# Design review of a nanobody against the PH domain of human Pleckstrin homology domain-containing family N member 1

Target sequence: AVCASRVKLQHLPAQEQWDRLLVLYPTSLAIFSEELDGLCFKGELPLRAVHINLEEKEKQIRSFLIEGPLINTIRVVCASYEDYGHWLLCLRAVTHRE

Starting nanobody, numbered sequentially along the chain: EVQLVESGGGLVQPGGSLTLSCAASGFTVSSYPMAWYRQAPGKKRELVAGIKTDGKTEYADSVKGRFTISRDNAKNSVYLQMNSLRAEDTAVYYCAAGRLKNPESLLLTIYWGQGTLVTVSS

Predicted starting complex, target first:
């Protein structure tokens, strides 16, 4: 894995947030839930199907957006600014953005 | 069970207009993000226009101002209005729908139509 951390996911426009382990692979993003007896796989998005939005106003809440023509926007809220900074570096490296 | 059927493709002269339709069955078009893609010979399939469940739209730069995506919930259909057509718009156009299995997952399934050919030629 390129990067992994605990995050809160929000499927916009819903208000609910879900605690997840978010894992970045070179070609995909995967999510797991942490259960008492291990990790439970909850899904995976290929990076070619999505766009990562790093808008400045999302930075203030340690978040980035997963967007795509075939998904509703997902907000990823990182647990700390350290995690957020690490995610930004990793995402730029695998998506070749700017 | 889930089906997307495109129609409205054909031969049109440069500067002309064409309306593509995508009739959906097996789901409600307002419940999932929908999009039009196109693929020209020898090129990769590319996004043309998309419409989210909340009605927000997006367009490829090459079609902005010329193409309009819309949704008619009563007819369970999505449309692509194409104006000021150019030779480079020649492609097979595909309707697509994206489904996440449930709101807490990222398990994306993409449904594709069979495509409809648009040829822009004099």
């Amino acid at each position: 894995a390129v990067c992994a951390s605990r995050v809160k996911l929000q499927h916009l426009p819903a208000q609910e947030q879900w605690d997840r382990l978010l894992v970045l692979y070179p070609t995909s993003l995967a999510i797991f839930s942490e259960e008492l007896d291990g990790l439970c796989f909850k899904g995976e998005l290929p990076l070619r199907a999505v766009h990562i939005n790093l808008e400045e106003k999302e930075k203030q809440i340690r978040s980035f957006l997963i967007e795509g023509p075939l998904i509703n926007t997902i907000r990823v809220v990182c647990a700390s600014y350290e995690d957020y900074g690490h995610w930004l570096l990793c995402l730029r490296a695998v998506t070749h953005r700017e | 069970e889930v089906q997307l059927v495109e129609s409205g493709g054909g031969l049109v002269q440069p500067g002309g207009s064409l309306t593509l339709s995508c009739a959906a069955s097996g789901f409600t078009v307002s419940s999932y993000p929908m999009a039009w893609y196109r693929q020209a010979p020898g090129k990769k399939r590319e996004l043309v226009a998309g419409i989210k469940t909340d009605g927000k739209t997006e367009y490829a730069d090459s079609v902005k101002g010329r193409f309009t995506i819309s949704r008619d919930n009563a007819k369970n259909s999505v449309y692509l209005q194409m104006n000021s057509l150019r030779a480079e718009d020649t492609a097979v156009y595909y309707c697509a729908a994206g489904r996440l299995k449930n709101p807490e997952s990222l398990l994306l399934t993409i449904y594709w139509g069979q495509g409809t050919l648009v040829t822009v030629s004099s």

All structures and binding outcomes described here were computational predictions, and none was measured.

## T53I/E58Q/L108V

The first variant, T53I/E58Q/L108V, was predicted to bind worse than the starting design, which remained the incumbent. Binder T53 had hydrogen-bonded to target N72, E58 had rested on target P69, and L108 had lain against target L45 and I71. The variant could not be placed reliably. Losing the hydroxyl at 53 or shortening the side chain at 108 may have mattered, but the edits were not separated.

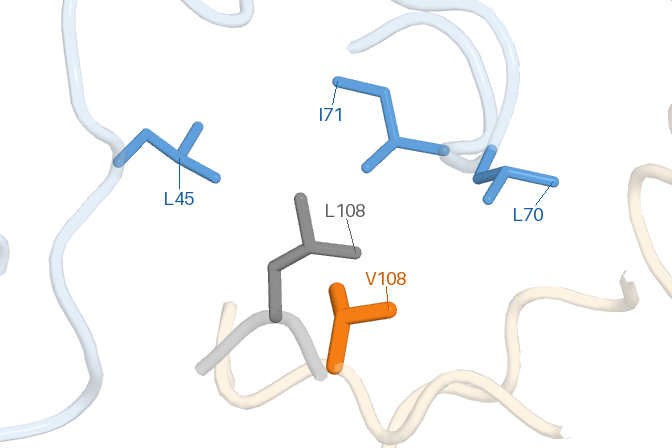
Binder edit L108V, with the old side chain in gray, the new one in orange and target L45, L70 and I71 in blue. Throughout, dashed lines are the polar contacts of just the one model drawn; the discussion ignores those that don't recur across predictions.

## E58V/P103L/L107E/I110F

E58V/P103L/L107E/I110F reduced predicted binding. Binder V58 let go of target P69, while the backbone hydrogen bond from position 103 moved from target H11 to W18. Binder E107 gained a backbone bond to target K42, and F110 met target L70 as isoleucine had. This mix of gains and losses singled out no edit as the cause.

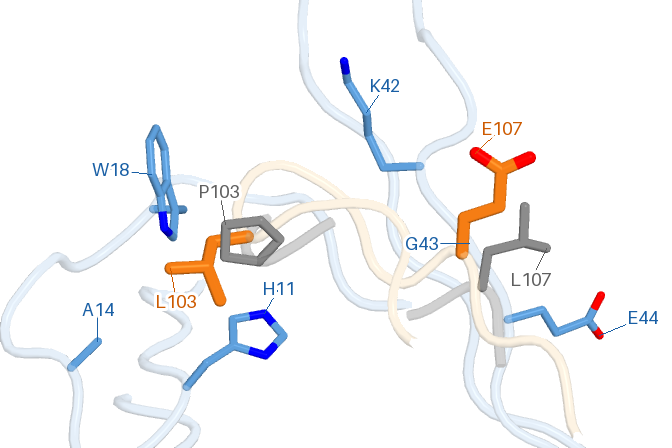
Binder edits P103L/L107E with target H11, A14, W18, K42, G43 and E44.

## E58L/L100Q/L106K

Predicted binding fell with E58L/L100Q/L106K, and the modelled pose was uncertain. Binder E58 had touched target P69, and L100 had only grazed target H11. Binder L106 had more to lose, lying across target I31, G43, E44 and L45 and pairing with the backbone of K42 and E44. That made L106K a reasonable suspect.

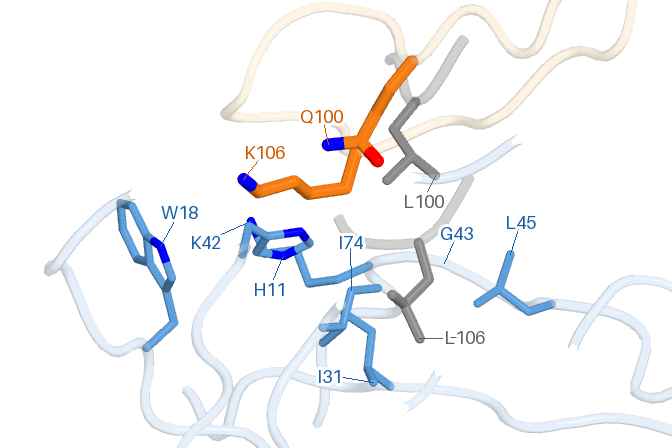
Binder edits L100Q/L106K, overlaid on the incumbent's pose, with target H11, I31, K42, G43 and L45.

## A35Y

The single edit A35Y greatly reduced predicted binding. The binder's alanine, in CDR1, had sat just within reach of target P69 and L70, and no dependable pose emerged with tyrosine. A large ring probably had no room beneath this target loop. A residue with little contact can still matter by being small.

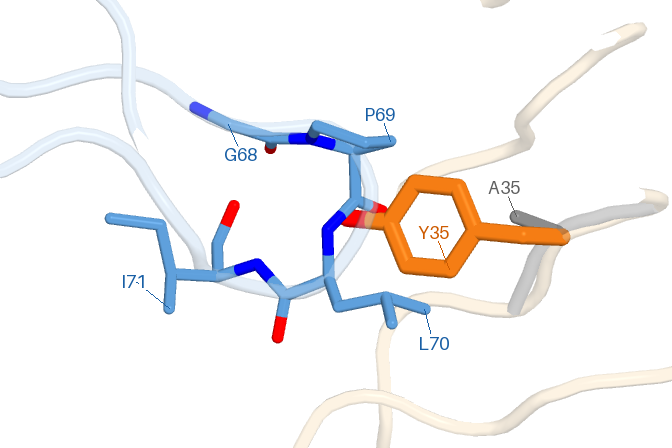
Binder edit A35Y, overlaid on the incumbent's pose, with target G68, P69, L70 and I71.

## P33Y/A35I/T53F

P33Y/A35I/T53F was predicted to bind far worse. Binder P33 had nestled against target L70, I71 and N72, with binder A35 and T53 facing the same loop. All three side chains grew, and the complex could no longer be modelled with confidence. Crowding was a plausible cause, consistent with A35Y.

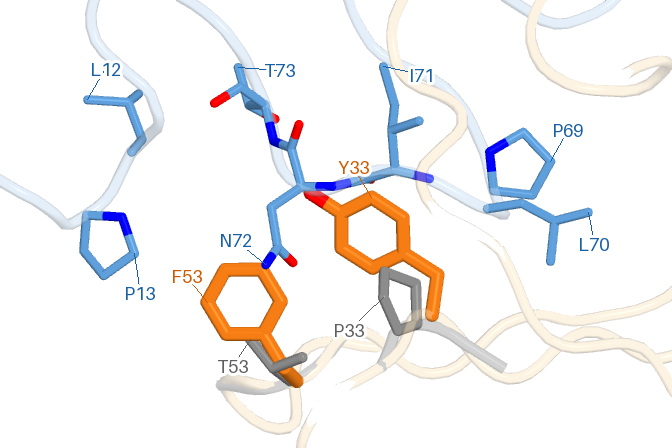
Binder edits P33Y/T53F, overlaid on the incumbent's pose, with target L12, P13 and the loop from P69 to T73.

## K101F/N102S

K101F/N102S left predicted binding essentially unchanged and was not kept. Neither CDR3 position engaged the target consistently before or after the edits, so the new aromatic ring apparently found no partner in this loop conformation. Binder L106 lost its packing against target E44 at no evident cost.

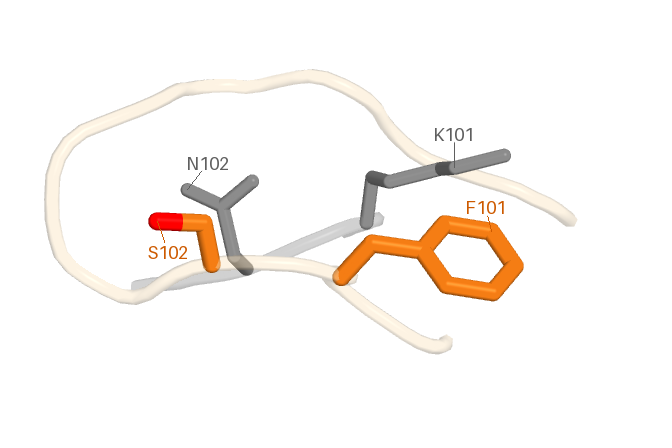
Binder edits K101F/N102S, with no target residue near enough to draw.

## P33M/T53L/L106G

With P33M/T53L/L106G, predicted binding stayed about level, and the incumbent stood. Binder M33 kept proline's partners, but L53 left target N72 and G106 gave up leucine's packing and backbone pairing. Backbone bonds from CDR3 to target H11 and R20 also disappeared. The pose shifted, bringing binder A35 against target P69 and L70, and binder R45 near the like-charged target R48. The closer fit at the loop may have offset the losses, so this result did not establish that position 106 was dispensable.

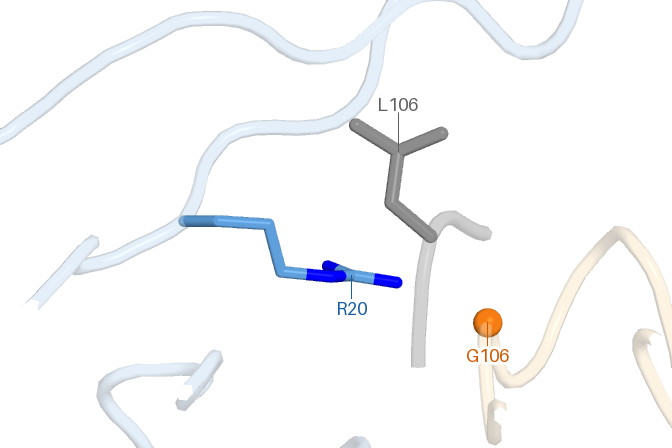
Binder edit L106G near target R20, with the incumbent overlaid on the new pose.

## T53S/L107D

T53S/L107D made no appreciable difference to predicted binding and was set aside. Binder S53 retained a hydroxyl and the hydrogen bond to target N72. Binder position 107 only skimmed target K42, G43 and E44 as either leucine or aspartate, which probably explained its tolerance.

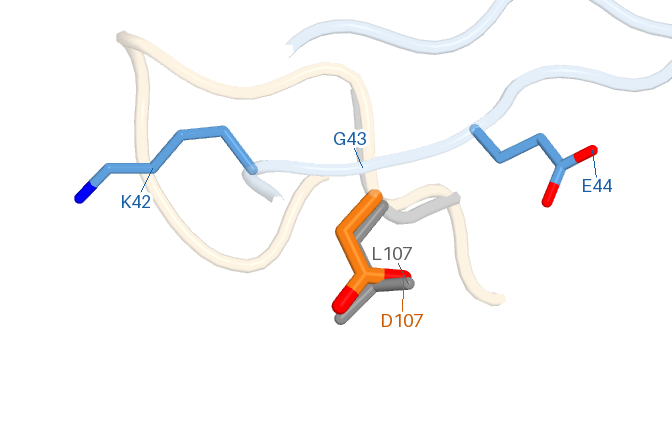
Binder edit L107D beside target K42, G43 and E44.

## A97L/P103H/L106H/L108V

Predicted binding dropped sharply with A97L/P103H/L106H/L108V, which gave no trustworthy pose. The edits enlarged binder A97 beside target L70, replaced the proline whose backbone bonded to target H11, and altered both leucines that met target L45. Too much of CDR3 changed at once to assign blame, although L108V had now appeared in two losing variants.

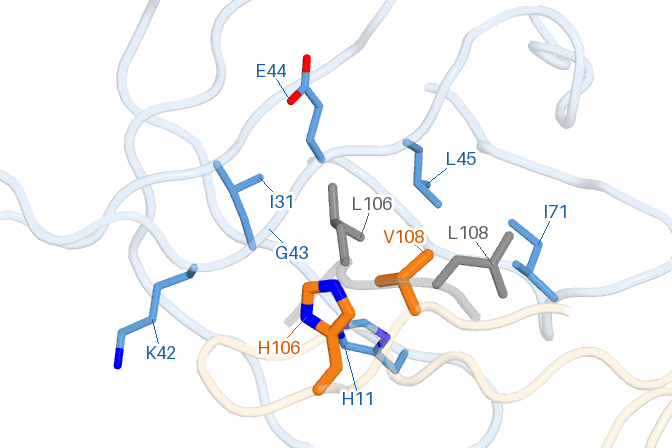
Binder edits L106H/L108V, overlaid on the incumbent's pose, with target H11, I31, K42 to L45 and I71.

## M34T

M34T was predicted to bind about as well as the incumbent and was not adopted. Both methionine and threonine made only glancing contact with target P69 and L70. This binder position usually points into the nanobody core, which would leave it little direct influence on the interface.

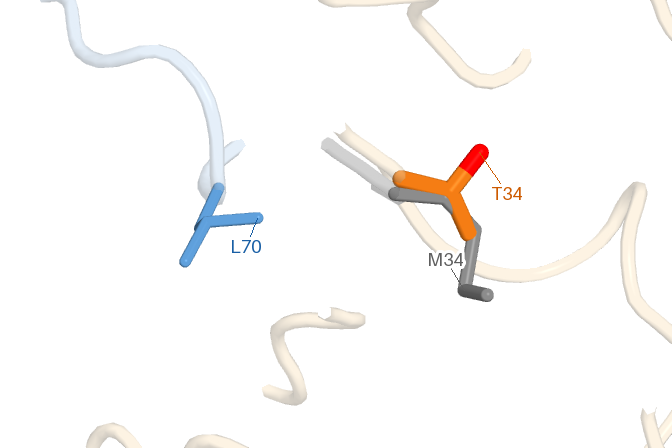
Binder edit M34T near target L70.

## K52L/E104F

K52L/E104F caused a large reduction in predicted binding. Binder K52 had hydrogen-bonded to the backbone of target G68 and I71, which a leucine side chain cannot do. Binder E104 had leaned on target W18 and bonded through its backbone to target R20. The variant's placement was unreliable, and either edit could have been responsible.

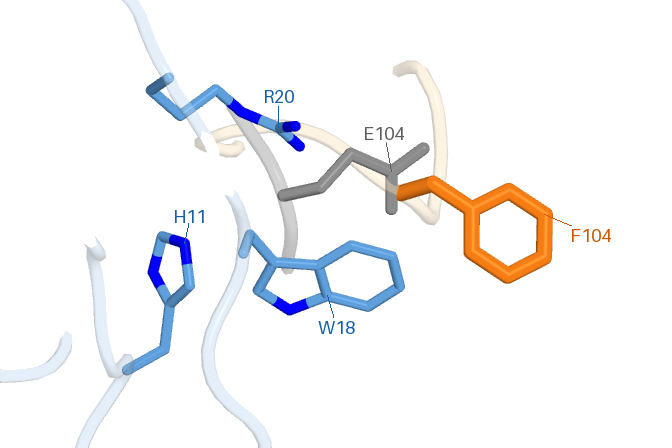
Binder edit E104F with target H11, W18 and R20.

## S105D

Predicted binding was effectively unchanged by S105D, so the incumbent stayed. The binder's serine had brushed target H11, I31 and K42, and aspartate brushed only K42. No salt bridge appeared, suggesting that an acid gained little from merely being near the target's lysine.

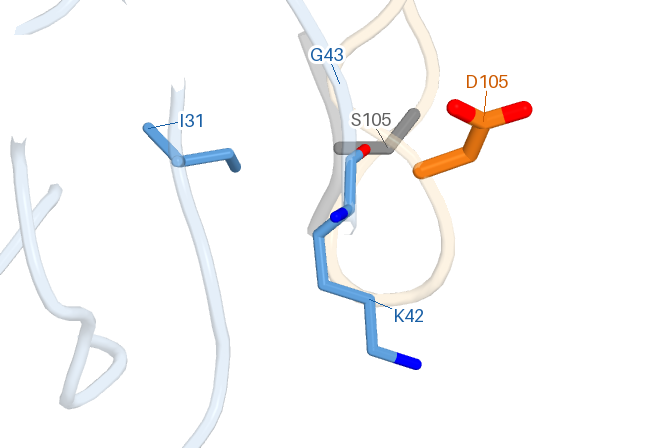
Binder edit S105D with target I31, K42 and G43.

## T53S/E104F/L108K

The T53S/E104F/L108K variant was predicted to bind much worse, and its pose was unresolved. T53S had been tolerated earlier, which pointed toward the other edits. E104F again removed an acid near target R20, while L108K put a charge where the binder had met the hydrophobic target residues L45 and I71. Both were plausible liabilities, but neither was tested alone.

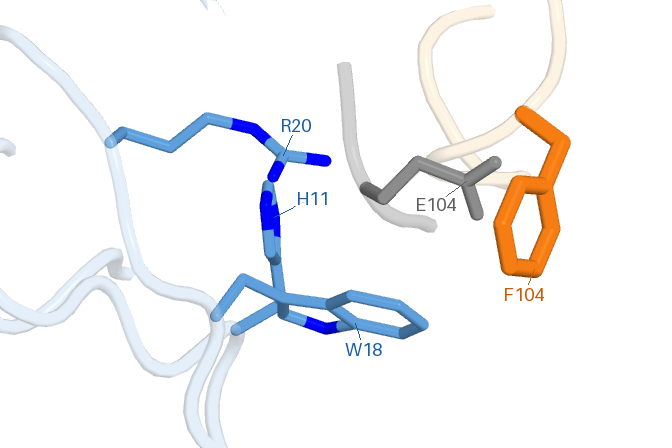
Binder edit E104F, overlaid on the incumbent's pose, with target H11, W18 and R20.

## L106K

On its own, L106K reduced predicted binding. The leucine's contacts with target I31 and the strand from K42 to L45 gave way to an uncertain pose. With target R20 and K42 nearby, repulsion of the added positive charge was a likely explanation. This edit could also have accounted for the loss with E58L/L100Q/L106K.

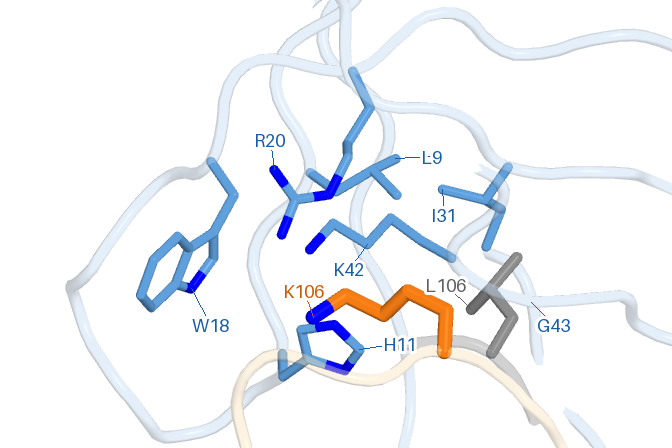
Binder edit L106K with target L9, H11, W18, R20, I31, K42 and G43.

## T53S/L106D/L108Y

T53S/L106D/L108Y improved predicted binding and became the incumbent. Binder D106 formed a salt bridge with target R20, hydrogen-bonded to H11, and kept contact with I31 and the backbone bond to K42. Binder Y108 left target L45 but held I71, adding hydrogen bonds to H11 and the backbone of N72. Binder S53 had no lasting contact, while binder L107 gained a backbone bond to target K42.

The contrast with L106K suggested that this basic patch accepted an acid more readily than another base. However, Y108 also made new bonds, so the gain could be credited only to the combination.

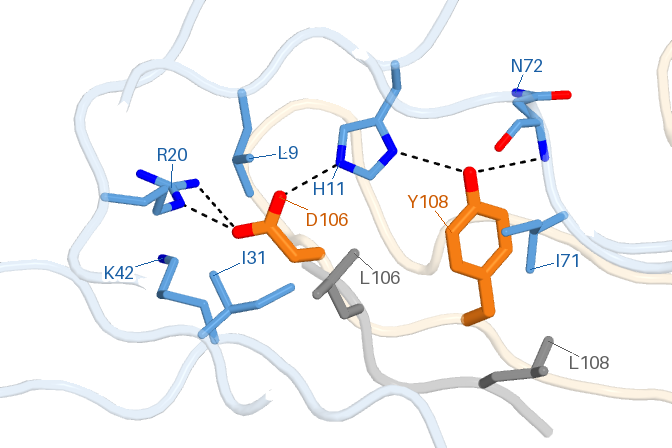
Binder edits L106D/L108Y with target L9, H11, R20, I31, K42, I71 and N72.

## D106Y

D106Y was predicted to bind better than the new incumbent and replaced it. Binder Y106 gave up the salt bridge to target R20 but kept the hydrogen bond to H11. It touched target L9, G43 and I74 in addition to H11, I31 and K42, and restored backbone pairing with E44. Filling this partly hydrophobic surface while keeping a polar group was apparently worth more than the charge pair.

Neighboring contacts changed too. Binder L100 moved from target H11 to L45 and I71, binder S53 regained its bond to target N72, and binder E104 released target W18 and R20.

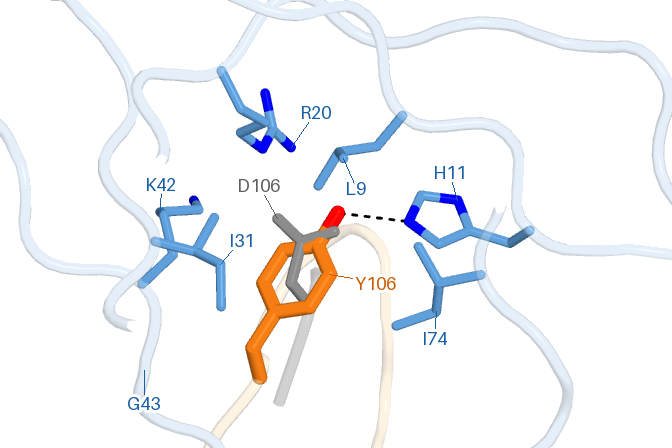
Binder edit D106Y with target L9, H11, R20, I31, K42, G43 and I74.

## L100N/K101F

Predicted binding improved with L100N/K101F, and both edits were carried forward. Binder L100 had covered target L45 and I71, whereas N100 only grazed target N72. Binder F101, replacing a lysine with no regular partner, took over target L45 and I71, reached I74, and bonded through its backbone to N72. Binder R99 also gained a backbone bond to target L70.

K101F had made no stable contact when paired with N102S in the starting design. Its role therefore seemed to depend on context: removing L100 may have vacated the patch, or the earlier edits may have reshaped CDR3.

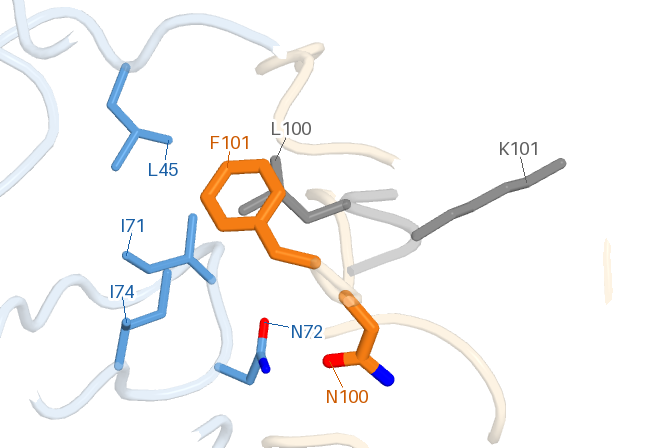
Binder edits L100N/K101F with target L45, I71, N72 and I74.

## K56S/R99N/N102S/L107V

K56S/R99N/N102S/L107V was predicted to bind better and took over as the incumbent. Binder N99 kept the backbone pairing with target L70, extended it to N72, and added a side-chain hydrogen bond to the backbone of L70. Binder position 56 remained out of regular contact, S102 stayed marginal at target H11, and V107 only brushed target K42. R99N offered the clearest structural explanation, though no variant isolated it.

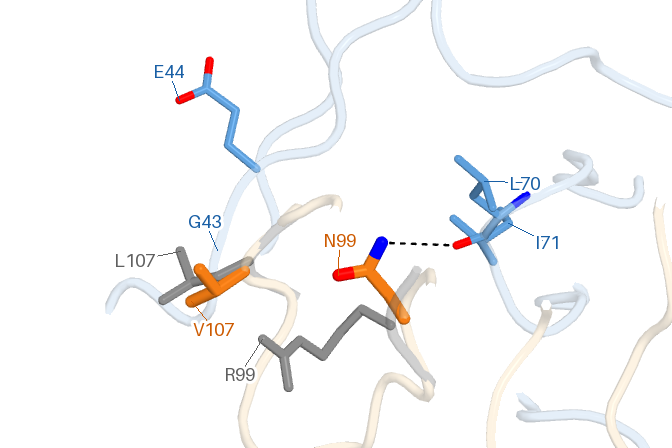
Binder edits R99N/L107V with target G43, E44, L70 and I71.

## T53S/K56S/R99N/L100N/K101F/N102S/L106Y/L107V/L108Y

These accumulated edits gave the best design overall, predicted to bind far better than the start. In its confidently modelled interface, binder E104 formed salt bridges with target R20 and K42, binder P103 lay against target H11 and W18, and binder Y108 had settled on target P46, A49 and I71.

Final sequence: EVQLVESGGGLVQPGGSLTLSCAASGFTVSSYPMAWYRQAPGKKRELVAGIKSDGSTEYADSVKGRFTISRDNAKNSVYLQMNSLRAEDTAVYYCAAGNNFSPESYVYTIYWGQGTLVTVSS

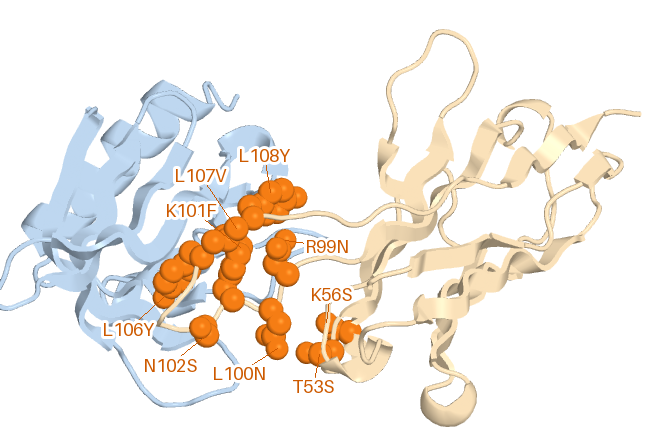
The final complex, with the target in pale blue, the binder in pale orange and side chains that differ from the start as orange spheres.

## What the predictions favored

At the target loop from G68 to N72, the predictions favored a close fit with hydrogen bonds to the backbone. Binder P33, Y37, A96 and I110 supplied nonpolar surface around target L70, and binder L47 and E58 met target P69. Binder K52 and N99 supplied polar side chains that bonded to the loop's backbone.

On the target's strands, they favored aromatic residues in CDR3. Tyrosine at binder 106 had the most direct support, combining broad packing with a hydrogen bond to target H11. Binder F101 and Y108, each introduced alongside other edits, covered the hydrophobic surface around target I71, while an acid at binder 104 complemented target R20 and K42. Binder positions 34, 102, 105 and 107 tolerated change.

The predictions disfavored bulk at binder 35 and lysine at 106. On the weaker evidence of combined edits, they also argued against replacing binder K52 with leucine, E104 with phenylalanine, or residue 108 with valine or lysine.